The target is a lipoyl-binding domain-containing protein from Actinomycetota, possibly a single domain of it: MAIDITVPDISGEPAEVYLSEWLVGVGDEVAEGASIAVIEADKAQVEIITPSAGRVVTLHAQPDDQIRVGQVIAVLESP

The starting binder is a nanobody (VHH), numbered sequentially along its chain: QVKLEESGGGSVQAGGSLRLSCAASGHTDSMEEMGWFRQVPGKEREGVARIDVGSGSTWYADSVRDRFTISQDNAKNTVYLQMNSLKLEDTAIYYCTLRMLSRDDGYARVTVWGQGTQVTVSS

The predicted pose of the binder on its target:
Amino acid sequence: MAIDITVPDISGEPAEVYLSEWLVGVGDEVAEGASIAVIEADKAQVEIITPSAGRVVTLHAQPDDQIRVGQVIAVLESP
Amino acid sequence: QVKLEESGGGSVQAGGSLRLSCAASGHTDSMEEMGWFRQVPGKEREGVARIDVGSGSTWYADSVRDRFTISQDNAKNTVYLQMNSLKLEDTAIYYCTLRMLSRDDGYARVTVWGQGTQVTVSS
Repeated sequence: MAIDITVPDISGEPAEVYLSEWLVGVGDEVAEGASIAVIEADKAQVEIITPSAGRVVTLHAQPDDQIRVGQVIAVLESP
Repeated sequence: QVKLEESGGGSVQAGGSLRLSCAASGHTDSMEEMGWFRQVPGKEREGVARIDVGSGSTWYADSVRDRFTISQDNAKNTVYLQMNSLKLEDTAIYYCTLRMLSRDDGYARVTVWGQGTQVTVSS
């Protein structure tokens, strides 16, 4: 089963958000609640965490890319 | 969304004291940690003090240990920074921070900070 990791809505206004870094790589196994990415926004830093255990299949963005709320930036495969 | 409101900054002579306050409002469920960092324009930010909201455990930067005290008032969702024996090098903008676990917009651990309050120490 695929799990899409999306960019959360950090504010109520459209805001520029940027991927700062990946904390995981393709092929990594992660536990529920593991931090997988760091995103930067105005006056906020966000660690994206996975809602469930899985294996990283795809990363769709690179560090320093501007990304959008709701954009799928990673796909995990659940066990 | 959560909002942070800092207050209590100002000017003081070296050796003096100031007390900063920071109130959190909005969605404050799942708060993990509140704290302060400071920044002199053109320099990197420096963490100053943090307090674990649940346990009350504190951390201080070496540069402020024994001079600054962080505390919380859970009834008001407010954190305080008591700054004693102030030095010229304490001059900076002080930012309140809040780290929380957010489930409203996806699964994320979010750190937010406020607009900052100026502290100026003069001789």

The site comprises the target's strand from A44 to I49, the flanking K43 and P51, and the loop from V7 to G12. The binder's CDR3 and the framework just after it run alongside the strand, with binder Y107, R109, T111 and W113 forming backbone hydrogen bonds to target I49, E47, Q45 and K43, respectively. Every structure and effect described here comes from computational prediction, not measurement.

Trial 1 combines the CDR3 mutations D105Y, R109D and T111L. Binder D105 rests against target P8 and the like-charged D9, while R109 and T111 pair with the strand. The variant comes out far behind the starting design in the prediction. It cannot be placed reliably on the target. An aspartate near target E47 may be repelled, but no single mutation can be blamed.

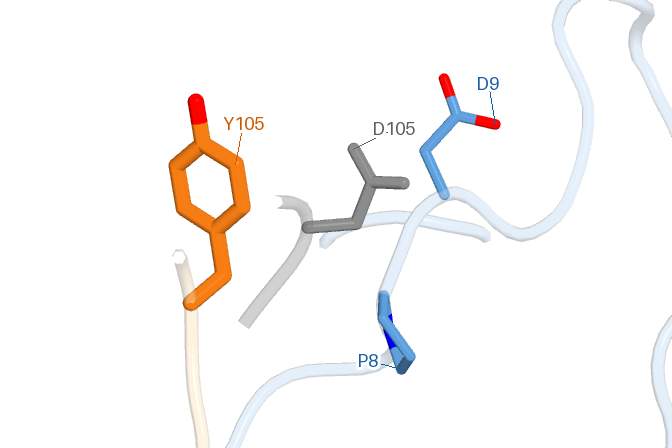
D105Y near target P8 and D9, with the variant laid onto the earlier pose (old side chain gray, new orange, target residues blue). Here and below, any dashes link polar atoms that lie close in one sampled model; a bond that most other predictions lack is treated as absent in the text.

Trial 2 makes Y107I, replacing a tyrosine that bonds to the backbone of target I49 and lies against I49 and P51. The result is a better predicted binder and becomes the current lead. Isoleucine keeps these contacts, so they do not explain the gain. Plausibly its compact, beta-branched side chain suits both the extended backbone and this nonpolar patch.

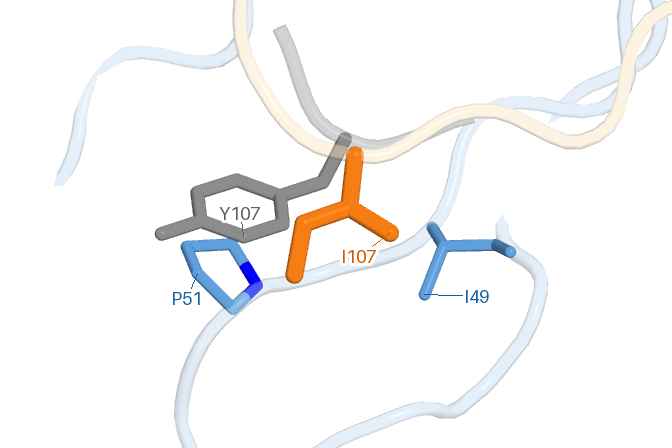
Y107I beside target I49 and P51.

Trial 3 pairs I107L, at the same patch, with V110I, where valine touches target V46. This variant is expected to be a much weaker binder than the current lead. L107 holds I49 but loses P51, I110 still meets V46, and binder W113 no longer nestles against target K43 and A44. Either change in shape might disturb the fit along the strand.

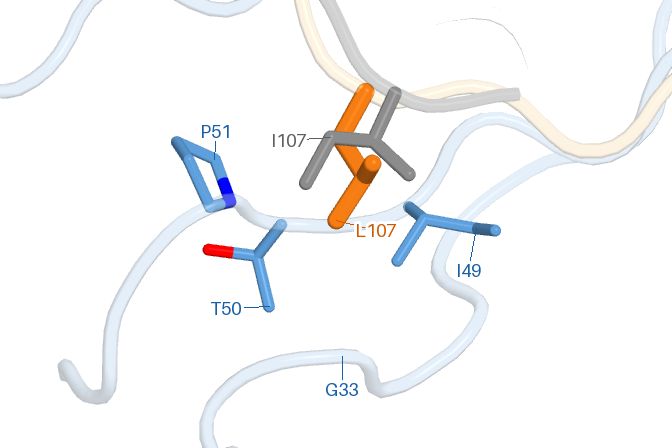
I107L with target G33, I49, T50 and P51.

Trial 4 introduces I107A, R109K and V110Q, changing residues that contact target I49 and P51, E47, and V46, respectively. In the prediction it falls far behind, and no dependable binding arrangement emerges. Alanine offers little nonpolar surface and glutamine brings a polar group toward V46, so lost hydrophobic contact is a possible cause.

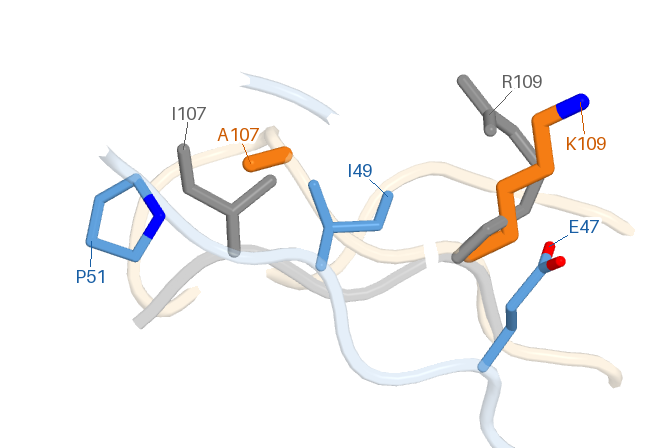
R109K and I107A near target E47, I49 and P51, with the variant laid onto the earlier pose.

Trial 5 makes D105P and R109N. In the current lead, D105 touches target P8 and hydrogen-bonds to the backbone of D9, while R109 pairs with E47. A much poorer predicted binder results. N109 keeps its backbone bond, but P105 only grazes I49 and the binder shifts. Binder G106 takes over the bond to I49, I107 moves to P8 and V46, and Q1 leaves target S11. Proline cannot reproduce aspartate's hydrogen bonding, which may contribute to the slip.

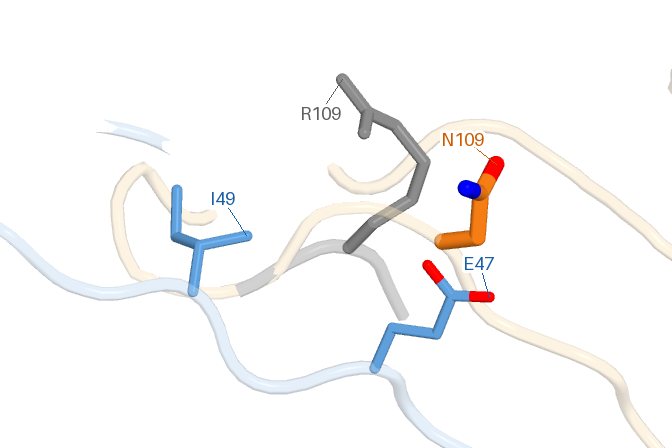
R109N with target E47 and I49.

Trial 6 applies I107L, R109T and V110A to the residues that meet target I49 and P51, E47, and V46. Binding is expected to be far weaker. The modelled placement is uncertain, leaving no contacts to interpret, though alanine would probably cover V46 less well than valine.

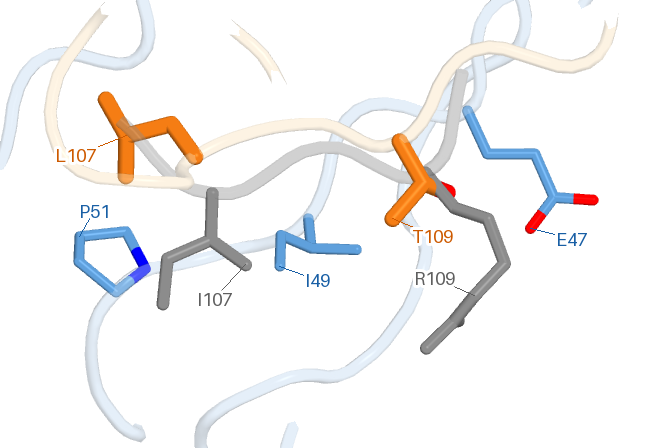
I107L and R109T near target E47, I49 and P51.

Trial 7 combines I107R, A108T and R109Y. Binder A108 only brushes target V46 to I49, lying between the residues paired with I49 and E47. The variant comes out well behind in the prediction, by a large margin. It docks differently: R107 has no consistent contact, T108 skims I49, and Y109 now pairs with and lies against I49. A charged arginine may be ill suited to the nonpolar patch, although the three effects cannot be separated.

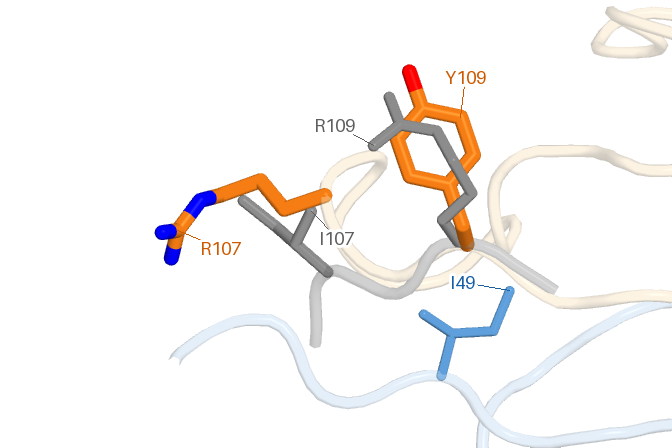
R109Y and I107R near target I49, with the old binder laid onto the new pose.

Trial 8 makes T111D alone, at the residue whose backbone bonds to target Q45. This is a far poorer predicted binder, for which no reliable docking is found. Aspartate favors strands less than threonine does and adds negative charge near an acidic target, either of which could unsettle the pairing.

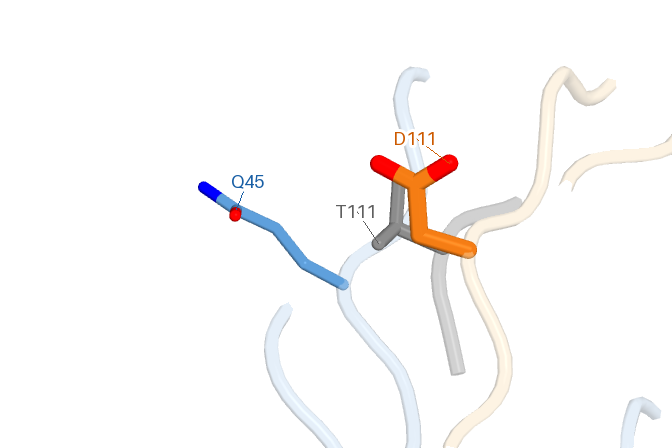
T111D near target Q45.

Trial 9 joins T111D, opposite target Q45, with V112T, where valine rests on target A44. The pair comes out ahead in the prediction, and both mutations enter the current lead. D111 keeps the bond to Q45, while T112 retains A44 and adds a hydrogen bond to the backbone of target K43. Since only V112T separates this variant from the preceding one, it accounts for the recovery. Threonine has nearly valine's shape, and its hydroxyl probably helps secure this end of the strand.

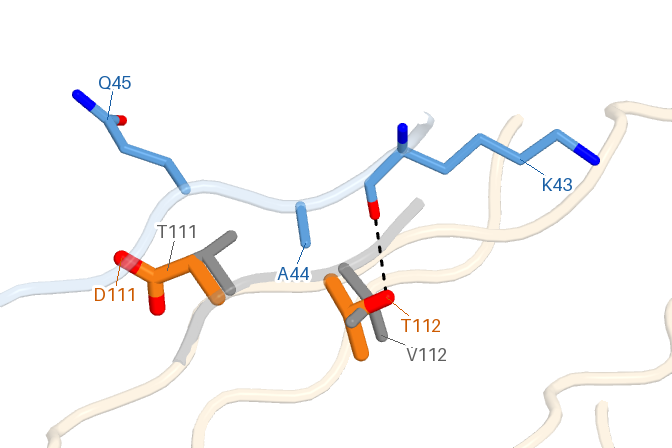
T111D and V112T with target K43, A44 and Q45.

Trial 10 places I107W where isoleucine covers target I49 and P51. The variant is expected to bind much more weakly than the current lead. Tryptophan preserves the backbone bond and both neighbors, so the contacts give no explanation. Its bulky rings may simply fit this patch less well.

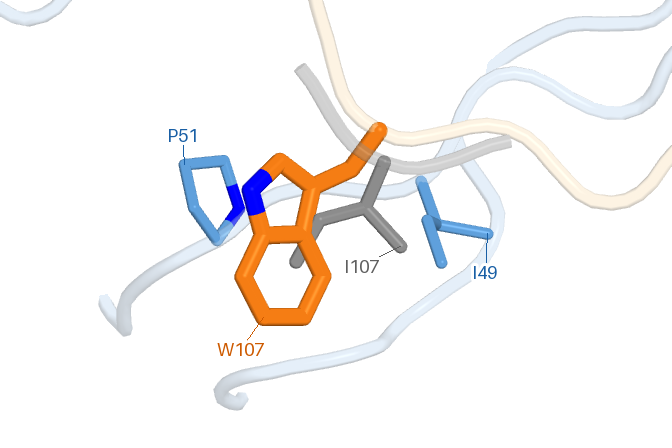
I107W beside target I49 and P51.

Trial 11 combines I107W, again over I49 and P51, with A108Y, where alanine lightly touches target P8, V46, E47 and I49. The prediction puts it far behind. W107 keeps the position's contacts and Y108 presses against P8, V46 and I48, but binder D105 loses its packing against P8 and V110 its contact with target I10. The tyrosine may crowd out its neighbors, and its added contacts do not rescue the tryptophan variant.

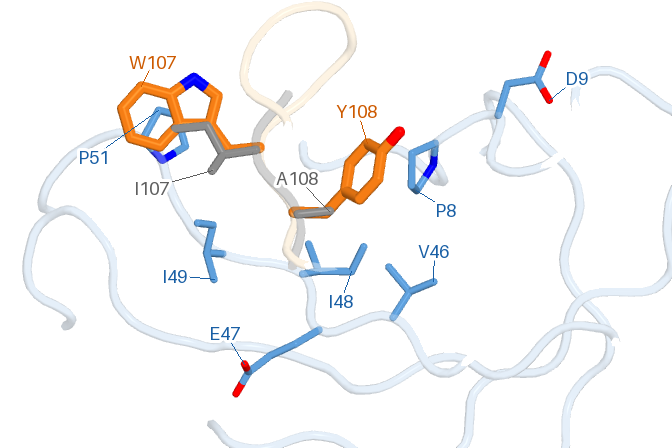
I107W and A108Y with target P8, D9, V46, E47, I48, I49 and P51.

Trial 12 introduces T28I, V110I and D111F. Binder T28, in CDR1, has no consistent target contact, V110 touches target I10 and V46, and D111 pairs with Q45. The variant is expected to be a stronger binder, and all three mutations carry forward. I28 likewise has no steady contact, I110 keeps V46 but not I10, and F111 maintains the backbone bond. Exchanging aspartate for an uncharged, strand-favoring residue could help, but the gain belongs to the set.

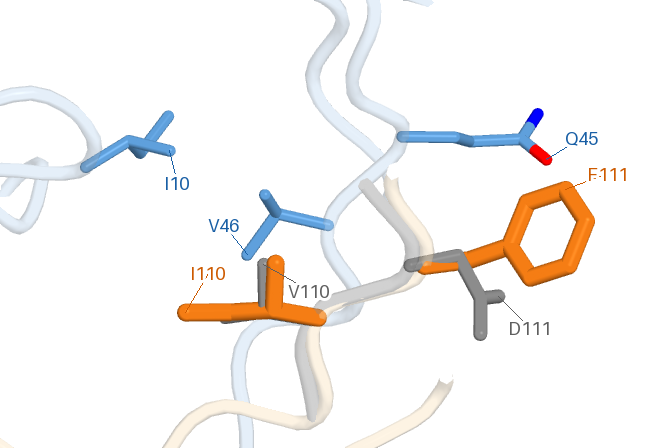
V110I and D111F with target I10, Q45 and V46.

Trial 13 makes L101I and T112S. Binder L101, in CDR3, grazes target I49, and T112 holds K43 and A44. The outcome is a poorer predicted binder. I101 makes no lasting contact and S112 only brushes K43 and A44, although binder R109 gains a salt bridge to target E47. Threonine's methyl group may be needed to meet A44 and orient the hydroxyl, but L101I could share the blame.

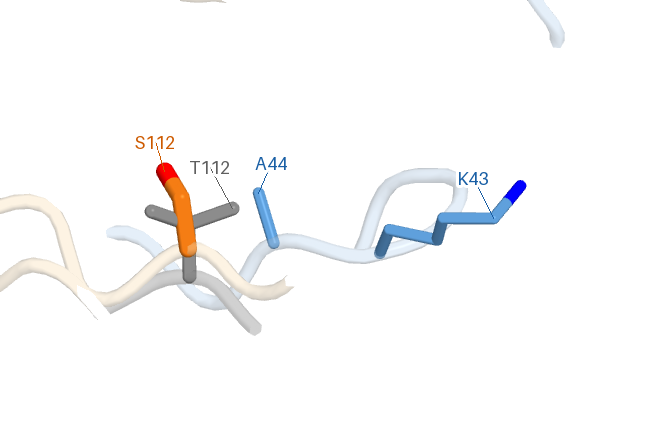
T112S near target K43 and A44.

Trial 14 makes I110M, replacing the isoleucine that lies against target V46. It comes out behind in the prediction, even though methionine reaches both V46 and I10. The extra contact may not repay the cost of ordering a flexible, unbranched side chain.

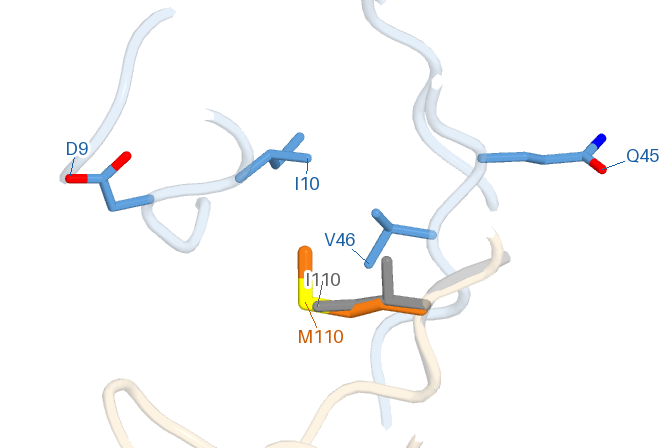
I110M with target D9, I10, Q45 and V46.

Trial 15 makes F111T, restoring the starting residue opposite target Q45. Weaker binding is expected than for the current lead. The backbone bond persists, so the contacts do not account for the difference. Phenylalanine is preferred to threonine here, perhaps because it supports the binder's own loop conformation.

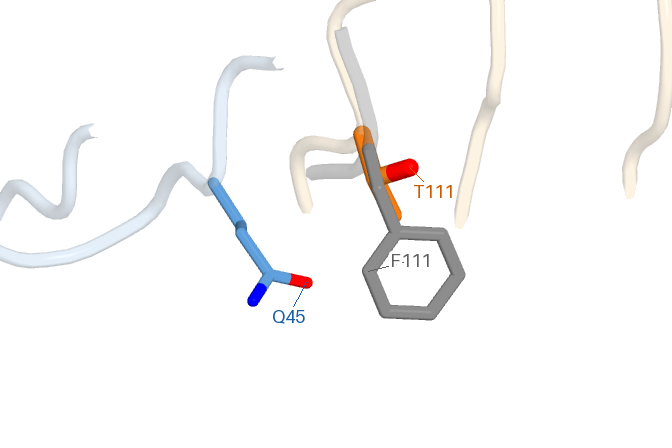
F111T beside target Q45.

Trial 16 makes T112Y, where threonine bonds to the backbone of target K43 and touches A44. The variant is a poorer predicted binder. Tyrosine retains A44 but hydrogen-bonds to the backbone of target I10 instead. The short bond to K43 seems more useful than this longer reach to the loop.

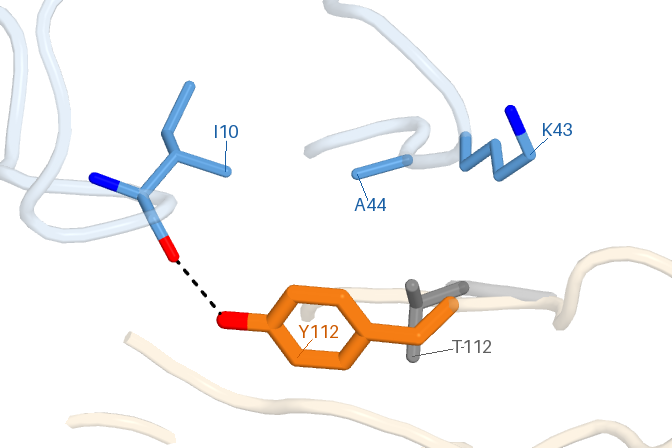
T112Y with target I10, K43 and A44.

The best design overall is that of trial 12, which differs from the start by T28I, Y107I, V110I, T111F and V112T. It is expected to be a much stronger binder than the starting design, and its interface is modelled with confidence: QVKLEESGGGSVQAGGSLRLSCAASGHIDSMEEMGWFRQVPGKEREGVARIDVGSGSTWYADSVRDRFTISQDNAKNTVYLQMNSLKLEDTAIYYCTLRMLSRDDGIARIFTWGQGTQVTVSS

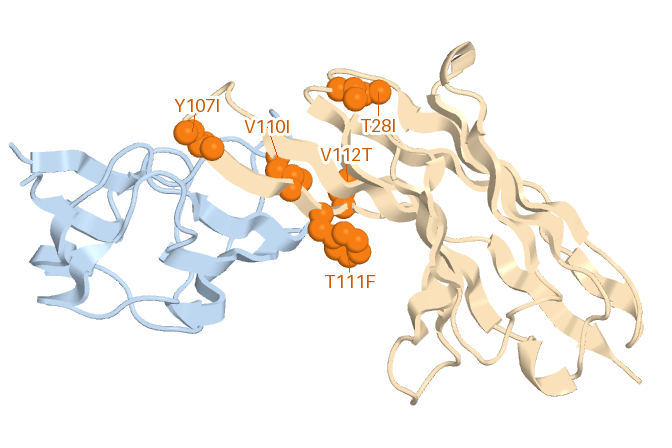
The final complex, with the target pale blue, the binder pale orange and the side chains that differ from the start as orange spheres.

The predictions favor a binder that lies alongside the target's strand, with binder positions 107, 109, 111 and 113 pairing with the backbone of I49, E47, Q45 and K43. They favor compact, beta-branched side chains at three places: isoleucine at 107 over I49 and P51, isoleucine rather than methionine at 110 against V46, and threonine at 112 to touch A44 and bond to K43. Phenylalanine is preferred at 111. Binder D105 meets target P8 and D9, and R109 lies against I49; every variant replacing either fares much worse in the prediction, though always with other mutations present. Framework Q1, at target S11 and G12, and W113 and Q115, at K43, complete the interface but were never varied.

The predictions disfavor large aromatics at 107, tyrosine at 112, and aspartate at 111 without threonine beside it. Added contacts are not enough in themselves, since several variants gain one and are still expected to bind more weakly.